Binder mutations against PTS glucose transporter subunit IIB

The target is subunit IIB of a PTS glucose transporter from Mycoplasmatota, or possibly one domain of it.

Target sequence: MNFKIKLKIVFLSIITLGFIWIKWSKESKNQGNTIYQSKKSGINVNRLLEYIGKDNIKHISNTSSRLVVEIINPEEIQIENIKKLGKVSGIMLNSKKLSIILNEYTSAVKEELELLRGK

Starting minibinder, 84 residues: SLITMMARKVKELVKTNIPEAKIEGRKLIKVARKEPNPTVEMVKALTELVSTIVKYMADDDEEMFEIGVQLLEIVAFFVQKLNN

Folding the sequences together gives this model.
Amino acid sequence: MNFKIKLKIVFLSIITLGFIWIKWSKESKNQGNTIYQSKKSGINVNRLLEYIGKDNIKHISNTSSRLVVEIINPEEIQIENIKKLGKVSGIMLNSKKLSIILNEYTSAVKEELELLRGK
Amino acid sequence: SLITMMARKVKELVKTNIPEAKIEGRKLIKVARKEPNPTVEMVKALTELVSTIVKYMADDDEEMFEIGVQLLEIVAFFVQKLNN
Repeated sequence: MNFKIKLKIVFLSIITLGFIWIKWSKESKNQGNTIYQSKKSGINVNRLLEYIGKDNIKHISNTSSRLVVEIINPEEIQIENIKKLGKVSGIMLNSKKLSIILNEYTSAVKEELELLRGK
Repeated sequence: SLITMMARKVKELVKTNIPEAKIEGRKLIKVARKEPNPTVEMVKALTELVSTIVKYMADDDEEMFEIGVQLLEIVAFFVQKLNN
């Protein structure tokens, strides 16, 4: 079987990922009474762009909790480095789309990513 | 729990019957989105299901990919609720 860049979610231990999310959410007191999006991206979006590839992006969209990047070549995605940026609760990648679960940071990351790629 | 049982059923279907896995996976998503009291067992079962989807789905199966992403979103939400 050929080694392929398959669509692998690298599942961090749910306990480890959960502890990081749990502790951080509790320390964000402002979220206790409203659903909000953070005004700051909370991660190094220049690095995110580098790990996706500036010329590897067709389109960027989002839901309230996930960033969706339509991509040209999934093999250029440095998924292990994206996971290390912080704030990443989950990632899924296929041949057409990279989906990153960023929760409250989604809108700020999308906005900054669009600005940085100049399009 | 119902979510745990459904997740295990879909996990097996992903290995053997992709069309049925999609049907049951969408039902699971609807049920899980309405769950007011998530548990650690639900998170574990759903996480195992998402891992199985990623392992077994065809590279070009956009439907199964979307089901996997929606389930992963639910897991993240459940973890957040379990913190409270």

The site combines exposed hydrophobic strand residues, including target M92 and I101, with a polar patch at T63, S65 and R66. From binder helix 4, F65, V69 and L72 cover the strands, while E66 and E73 meet the polar patch. Binder V54, on helix 3, rests against the target's N-terminal segment. All structures and outcomes here are computed, so experiments might show different effects on binding.

Each variant is compared with the working design, meaning the best so far, which is initially the starting sequence.

1. S51A with L72W is predicted to be deleterious. Binder S51, on helix 3, has no stable contact, whereas L72 lies against target G90, M92 and I101. The variant cannot be placed reliably on the target. Tryptophan may be too bulky for the leucine's space, though its effect is not isolated.

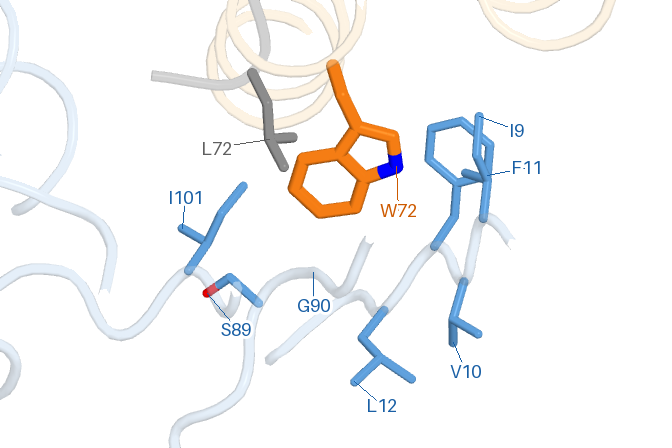
L72W is shown with the old side chain in gray, the new one in orange, and target residues including S89, G90 and I101 in blue. Throughout, dashed lines are the polar contacts of just the one model drawn; a bond that most other predictions lack is treated as absent in the text.

2. With F65L and N83Q, predicted affinity falls. Binder F65 covers target M92, L93 and N94, while N83, at the end of helix 4, only grazes target W21. No dependable binding arrangement emerges. Losing the broad aromatic face is a plausible cause, but N83Q may contribute.

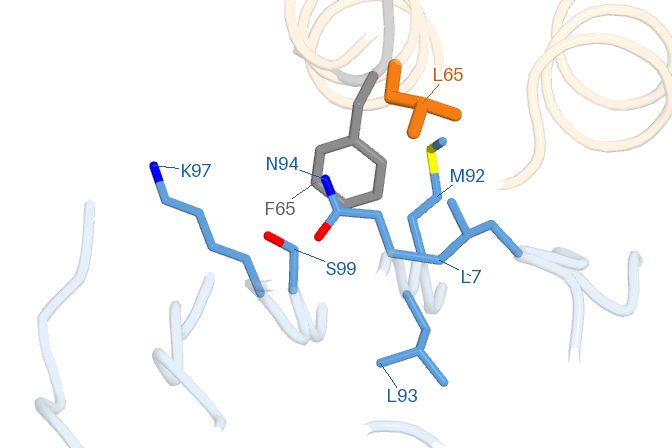
F65L is overlaid on the working design's pose beside target M92, L93 and N94.

3. E66Q and V75L give a predicted loss. Binder E66 forms a salt bridge with target R66, and V75, also on helix 4, touches target I14. The new contacts are uncertain. Glutamine removes the bridging charge and leucine adds bulk, either of which could matter.

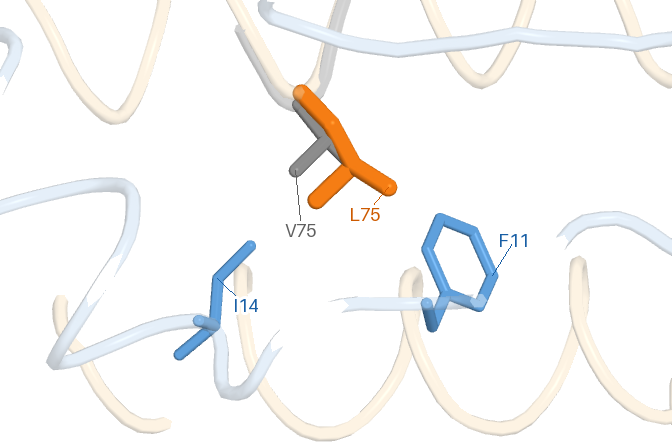
V75L is overlaid on the working design's pose near target F11 and I14.

4. Computed binding goes down with V50L and E66Y. Binder V50, on helix 3, only brushes target M92, while tyrosine at 66 cannot keep the salt bridge to target R66. The variant's placement is unresolved. Lost charge would fit both this result and the previous one, although neither tests it alone.

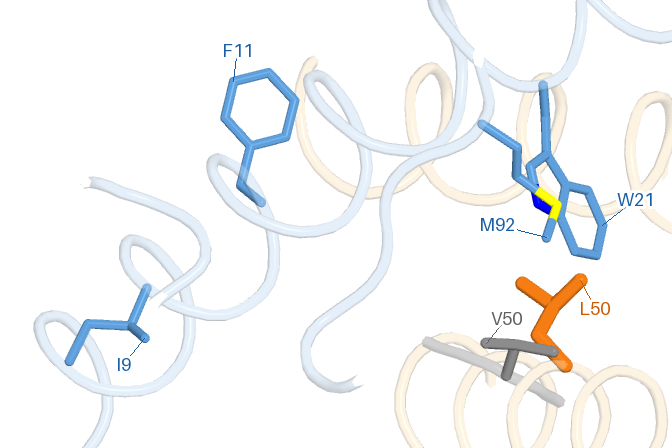
V50L is shown with target I9, F11, W21 and M92.

5. T47L with V69W reduces predicted binding. Binder T47, on helix 3, scarcely reaches target I14, but V69 sits among target R66, M92 and S99. The variant has no convincing fit, perhaps because an indole crowds that space. T47L could share responsibility.

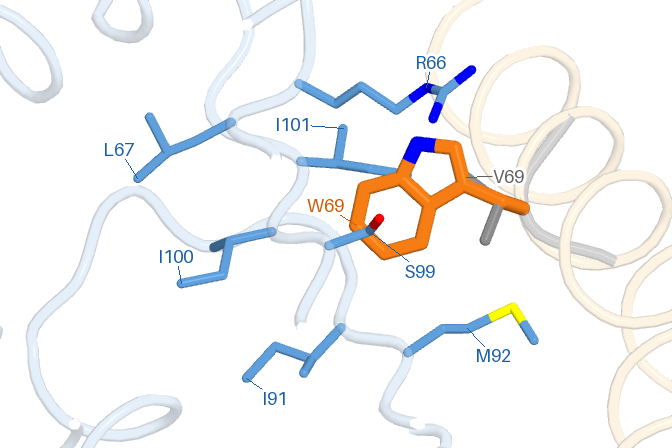
V69W is overlaid on the working design's pose among target R66, M92, S99 and I101.

6. E73D alone is predicted to be deleterious. Binder E73 hydrogen-bonds to target T63 and S65, and both lies against and forms a salt bridge with target R66. With aspartate, the binding geometry is uncertain. Since the charge is retained, the loss suggests that glutamate's extra reach matters.

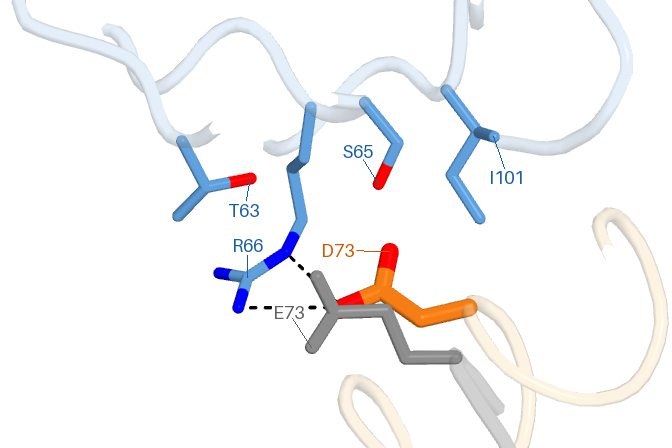
E73D is shown with target T63, S65, R66 and I101.

7. Predicted affinity falls with V54L. Binder V54 contacts target K8 and I9, and the leucine variant has no reliable placement. Both side chains are hydrophobic, so the longer one may simply fit poorly in these surroundings.

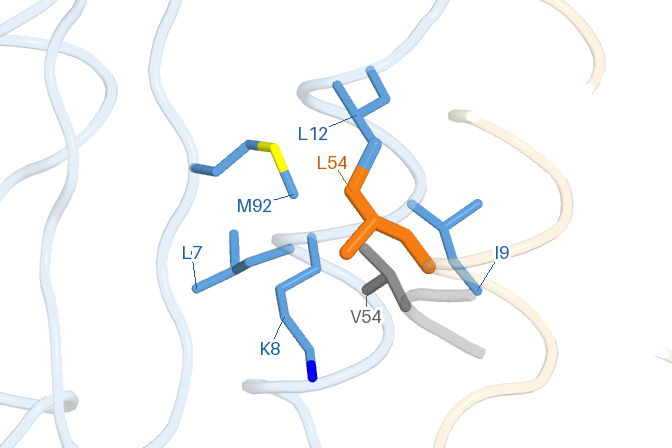
V54L is shown with target L7, K8, I9, L12 and M92.

8. E73R brings a predicted loss. It replaces the binder carboxylate that engages target T63, S65 and R66 with a positive group, and the complex becomes poorly defined. Repulsion from target R66 is a likely reason. Together with E73D, this suggests that both charge and length matter.

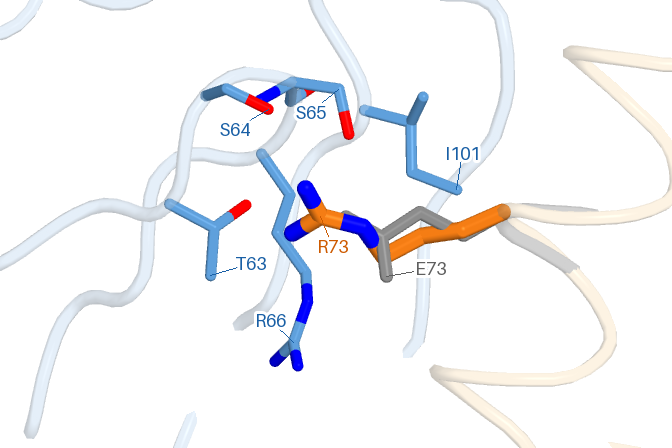
E73R is overlaid on the working design's pose beside target T63, S65 and R66.

9. Predicted binding is reduced by F65L with N83T. Binder N83 has only marginal contact with target W21, while position 65 again loses the ring that covers target M92, L93 and N94. The new contacts cannot be assigned. Sharing F65L with variant 2 makes it the likelier cause, without proving it.

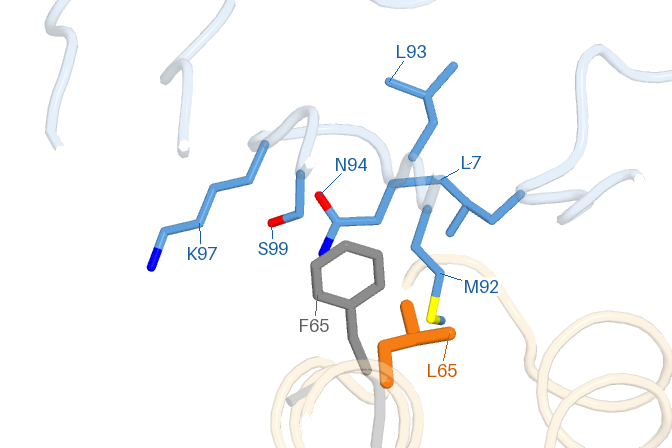
F65L is overlaid on the working design's pose near target M92, N94, K97 and S99.

10. F65Y with Q80R gives a large predicted gain, and both enter the working design. Binder Y65 keeps a ring against target M92 and N94 and now also contacts K97. It adds hydrogen bonds to target S99 and the backbone of M92 and K97, which phenylalanine's side chain cannot make. Farther along helix 4, Q80 only skims target W21 and E104, whereas R80 rests on N103 and forms a salt bridge with E104. The binder shifts, bringing its V54 onto target M92 and its loop residue D59 into a hydrogen bond with target S95. Both mutations add plausible polar anchors, and their contributions cannot be separated.

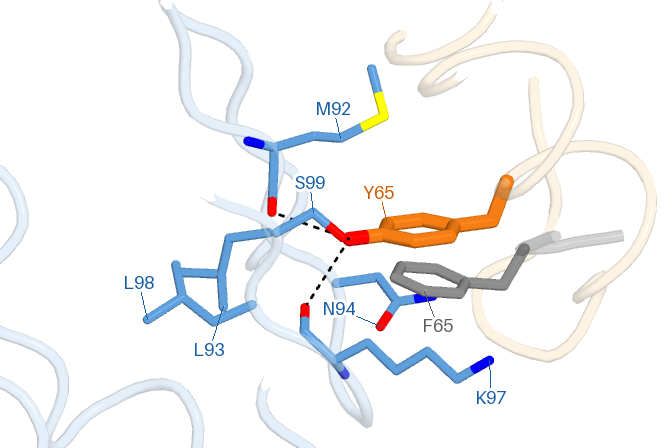
F65Y is shown with target M92, N94, K97 and S99.

11. With V69A, predicted affinity rises sharply, and the mutation is kept. Binder V69 touches target R66 and M92, while alanine touches only R66. The binder shifts again: its V79 gains target W24, its L72 leaves target G90, and its E73 leaves target I101. The local contacts alone do not explain the gain. A smaller side chain may let helix 4 settle more favorably, consistent with the loss in the variant carrying V69W.

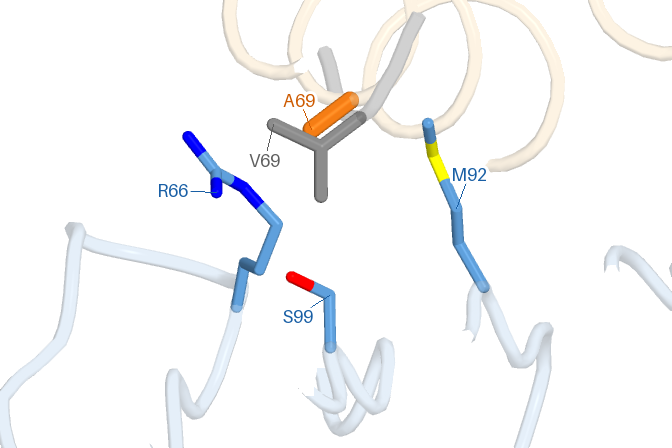
V69A is shown with target R66, M92 and S99.

12. V54I with R80E is predicted to be strongly deleterious. Binder V54 contacts target M92, and R80 engages target N103 and E104. The variant finds no dependable fit. Glutamate would face E104 with a like charge, a likely penalty, although isoleucine's shape may also matter.

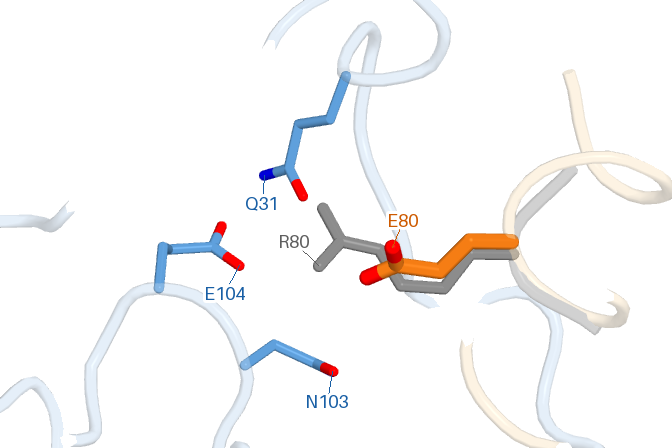
R80E is overlaid on the working design's pose near target Q31, N103 and E104.

13. Computed binding goes up with V54L and N84S, and both are carried forward. Binder L54 keeps valine's contact with target M92 and also reaches I20. At the binder's C-terminus, N84 grazes target Q31 and G32, and S84 merely grazes N30. The hydrogen bond from binder Y65 to the target K97 backbone is also regained. Added hydrophobic packing is a plausible explanation, though V54L is not isolated here. Its predicted loss in variant 7 comes before the binder's shifts, with position 54 facing target K8 and I9, so its value probably depends on its neighbors.

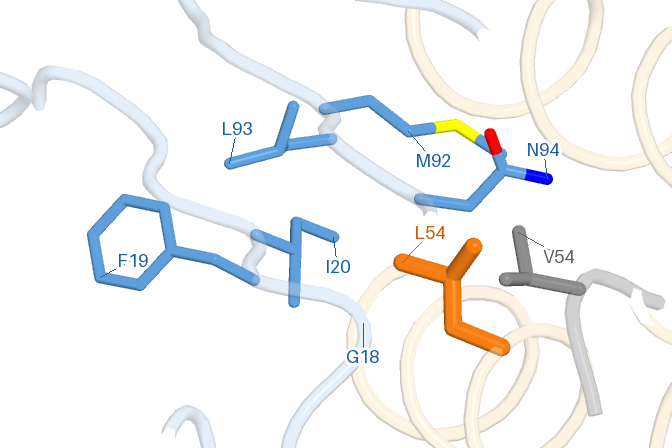
V54L is shown with target F19, I20, M92 and L93.

14. S51W and V75P produce a large predicted loss. Binder S51 scarcely meets target I20, while W51 lies against target V10. Binder V75 contacts target I22, but P75 has no lasting partner. The binder moves, separating its V43 from target W24 and its V50 and L72 from target I20. Proline may distort helix 4, and tryptophan may displace helix 3.

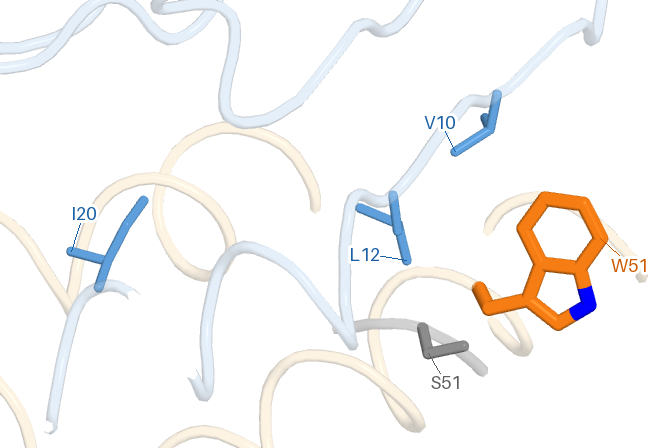
S51W is shown with target V10, L12 and I20.

15. Predicted affinity falls steeply with L54G and E66R. Glycine removes the binder side chain that covers target I20 and M92, and may loosen helix 3. Arginine at binder position 66 turns attraction to target R66 into likely repulsion. No reliable complex emerges, and either mutation could be responsible.

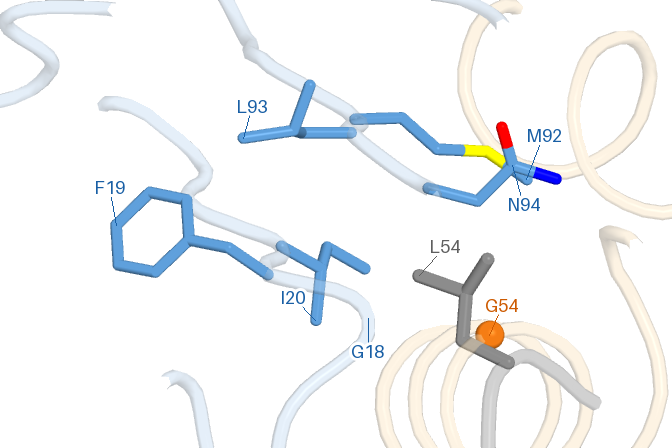
L54G is overlaid on the working design's pose beside target F19, I20 and M92.

16. Y65N greatly reduces predicted binding. Binder Y65 lies against target M92, N94 and K97 while hydrogen-bonding to S99 and the strand backbone. With asparagine, the binder's placement is uncertain. Asparagine can form hydrogen bonds too, but probably lacks the reach and packing surface needed here.

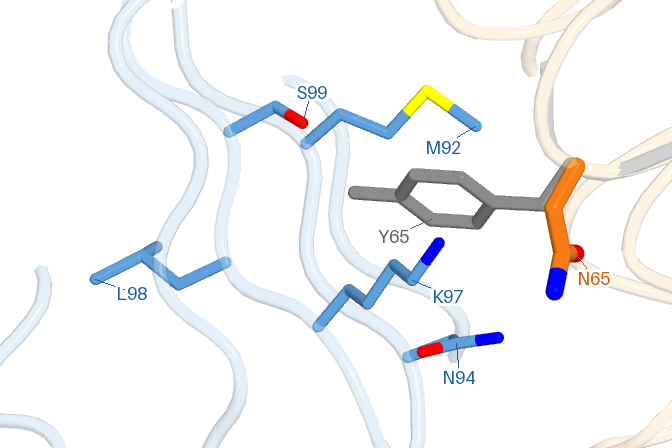
Y65N is overlaid on the working design's pose among target M92, N94, K97 and S99.

The best design overall is variant 13, carrying V54L, F65Y, V69A, Q80R and N84S. Its predicted binding is greatly improved over the start, and its interface is modelled with confidence.

Final sequence: SLITMMARKVKELVKTNIPEAKIEGRKLIKVARKEPNPTVEMVKALTELVSTILKYMADDDEEMYEIGAQLLEIVAFFVRKLNS

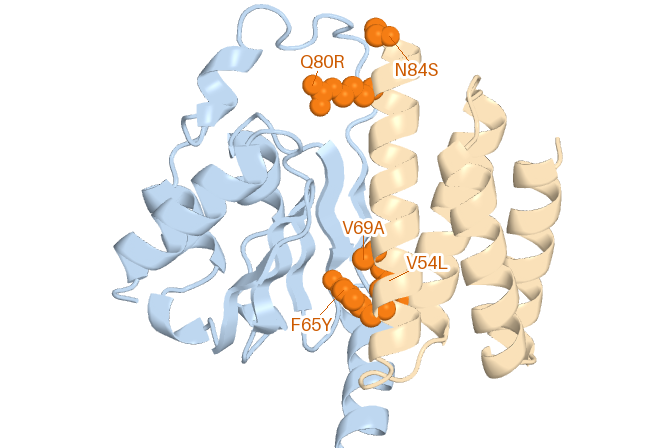
The final complex shows the target in pale blue and the binder in pale orange, with side chains that differ from the start as orange spheres.

The predictions favor a hydrophobic core held by polar anchors along helix 4. In that core, binder L72 covers target I20, I22, M92 and I101, flanked by binder V75 on I22 and A76 on I101. Helix 3 adds V50 against target I20 and, in this pose, a leucine at 54 spanning I20 and M92. Binder V40, V43 and V79 gather around target W24.

Among the anchors, the predictions favor tyrosine at binder position 65, for its ring and hydroxyl, and glutamate at 73, to reach target T63, S65 and R66. Between them, position 69 does better with a small alanine. Glutamate at 66 facing target R66 and arginine at 80 facing target E104 also appear favorable, although that evidence comes from paired mutations. Binder N83 adds a hydrogen bond to the target S25 backbone.

The predictions argue against removing the ring at 65, shortening E73, or reversing the charges at 66, 73 and 80. More tentatively, they disfavor tryptophan at 51, 69 or 72, and glycine or proline at contact positions in the helices.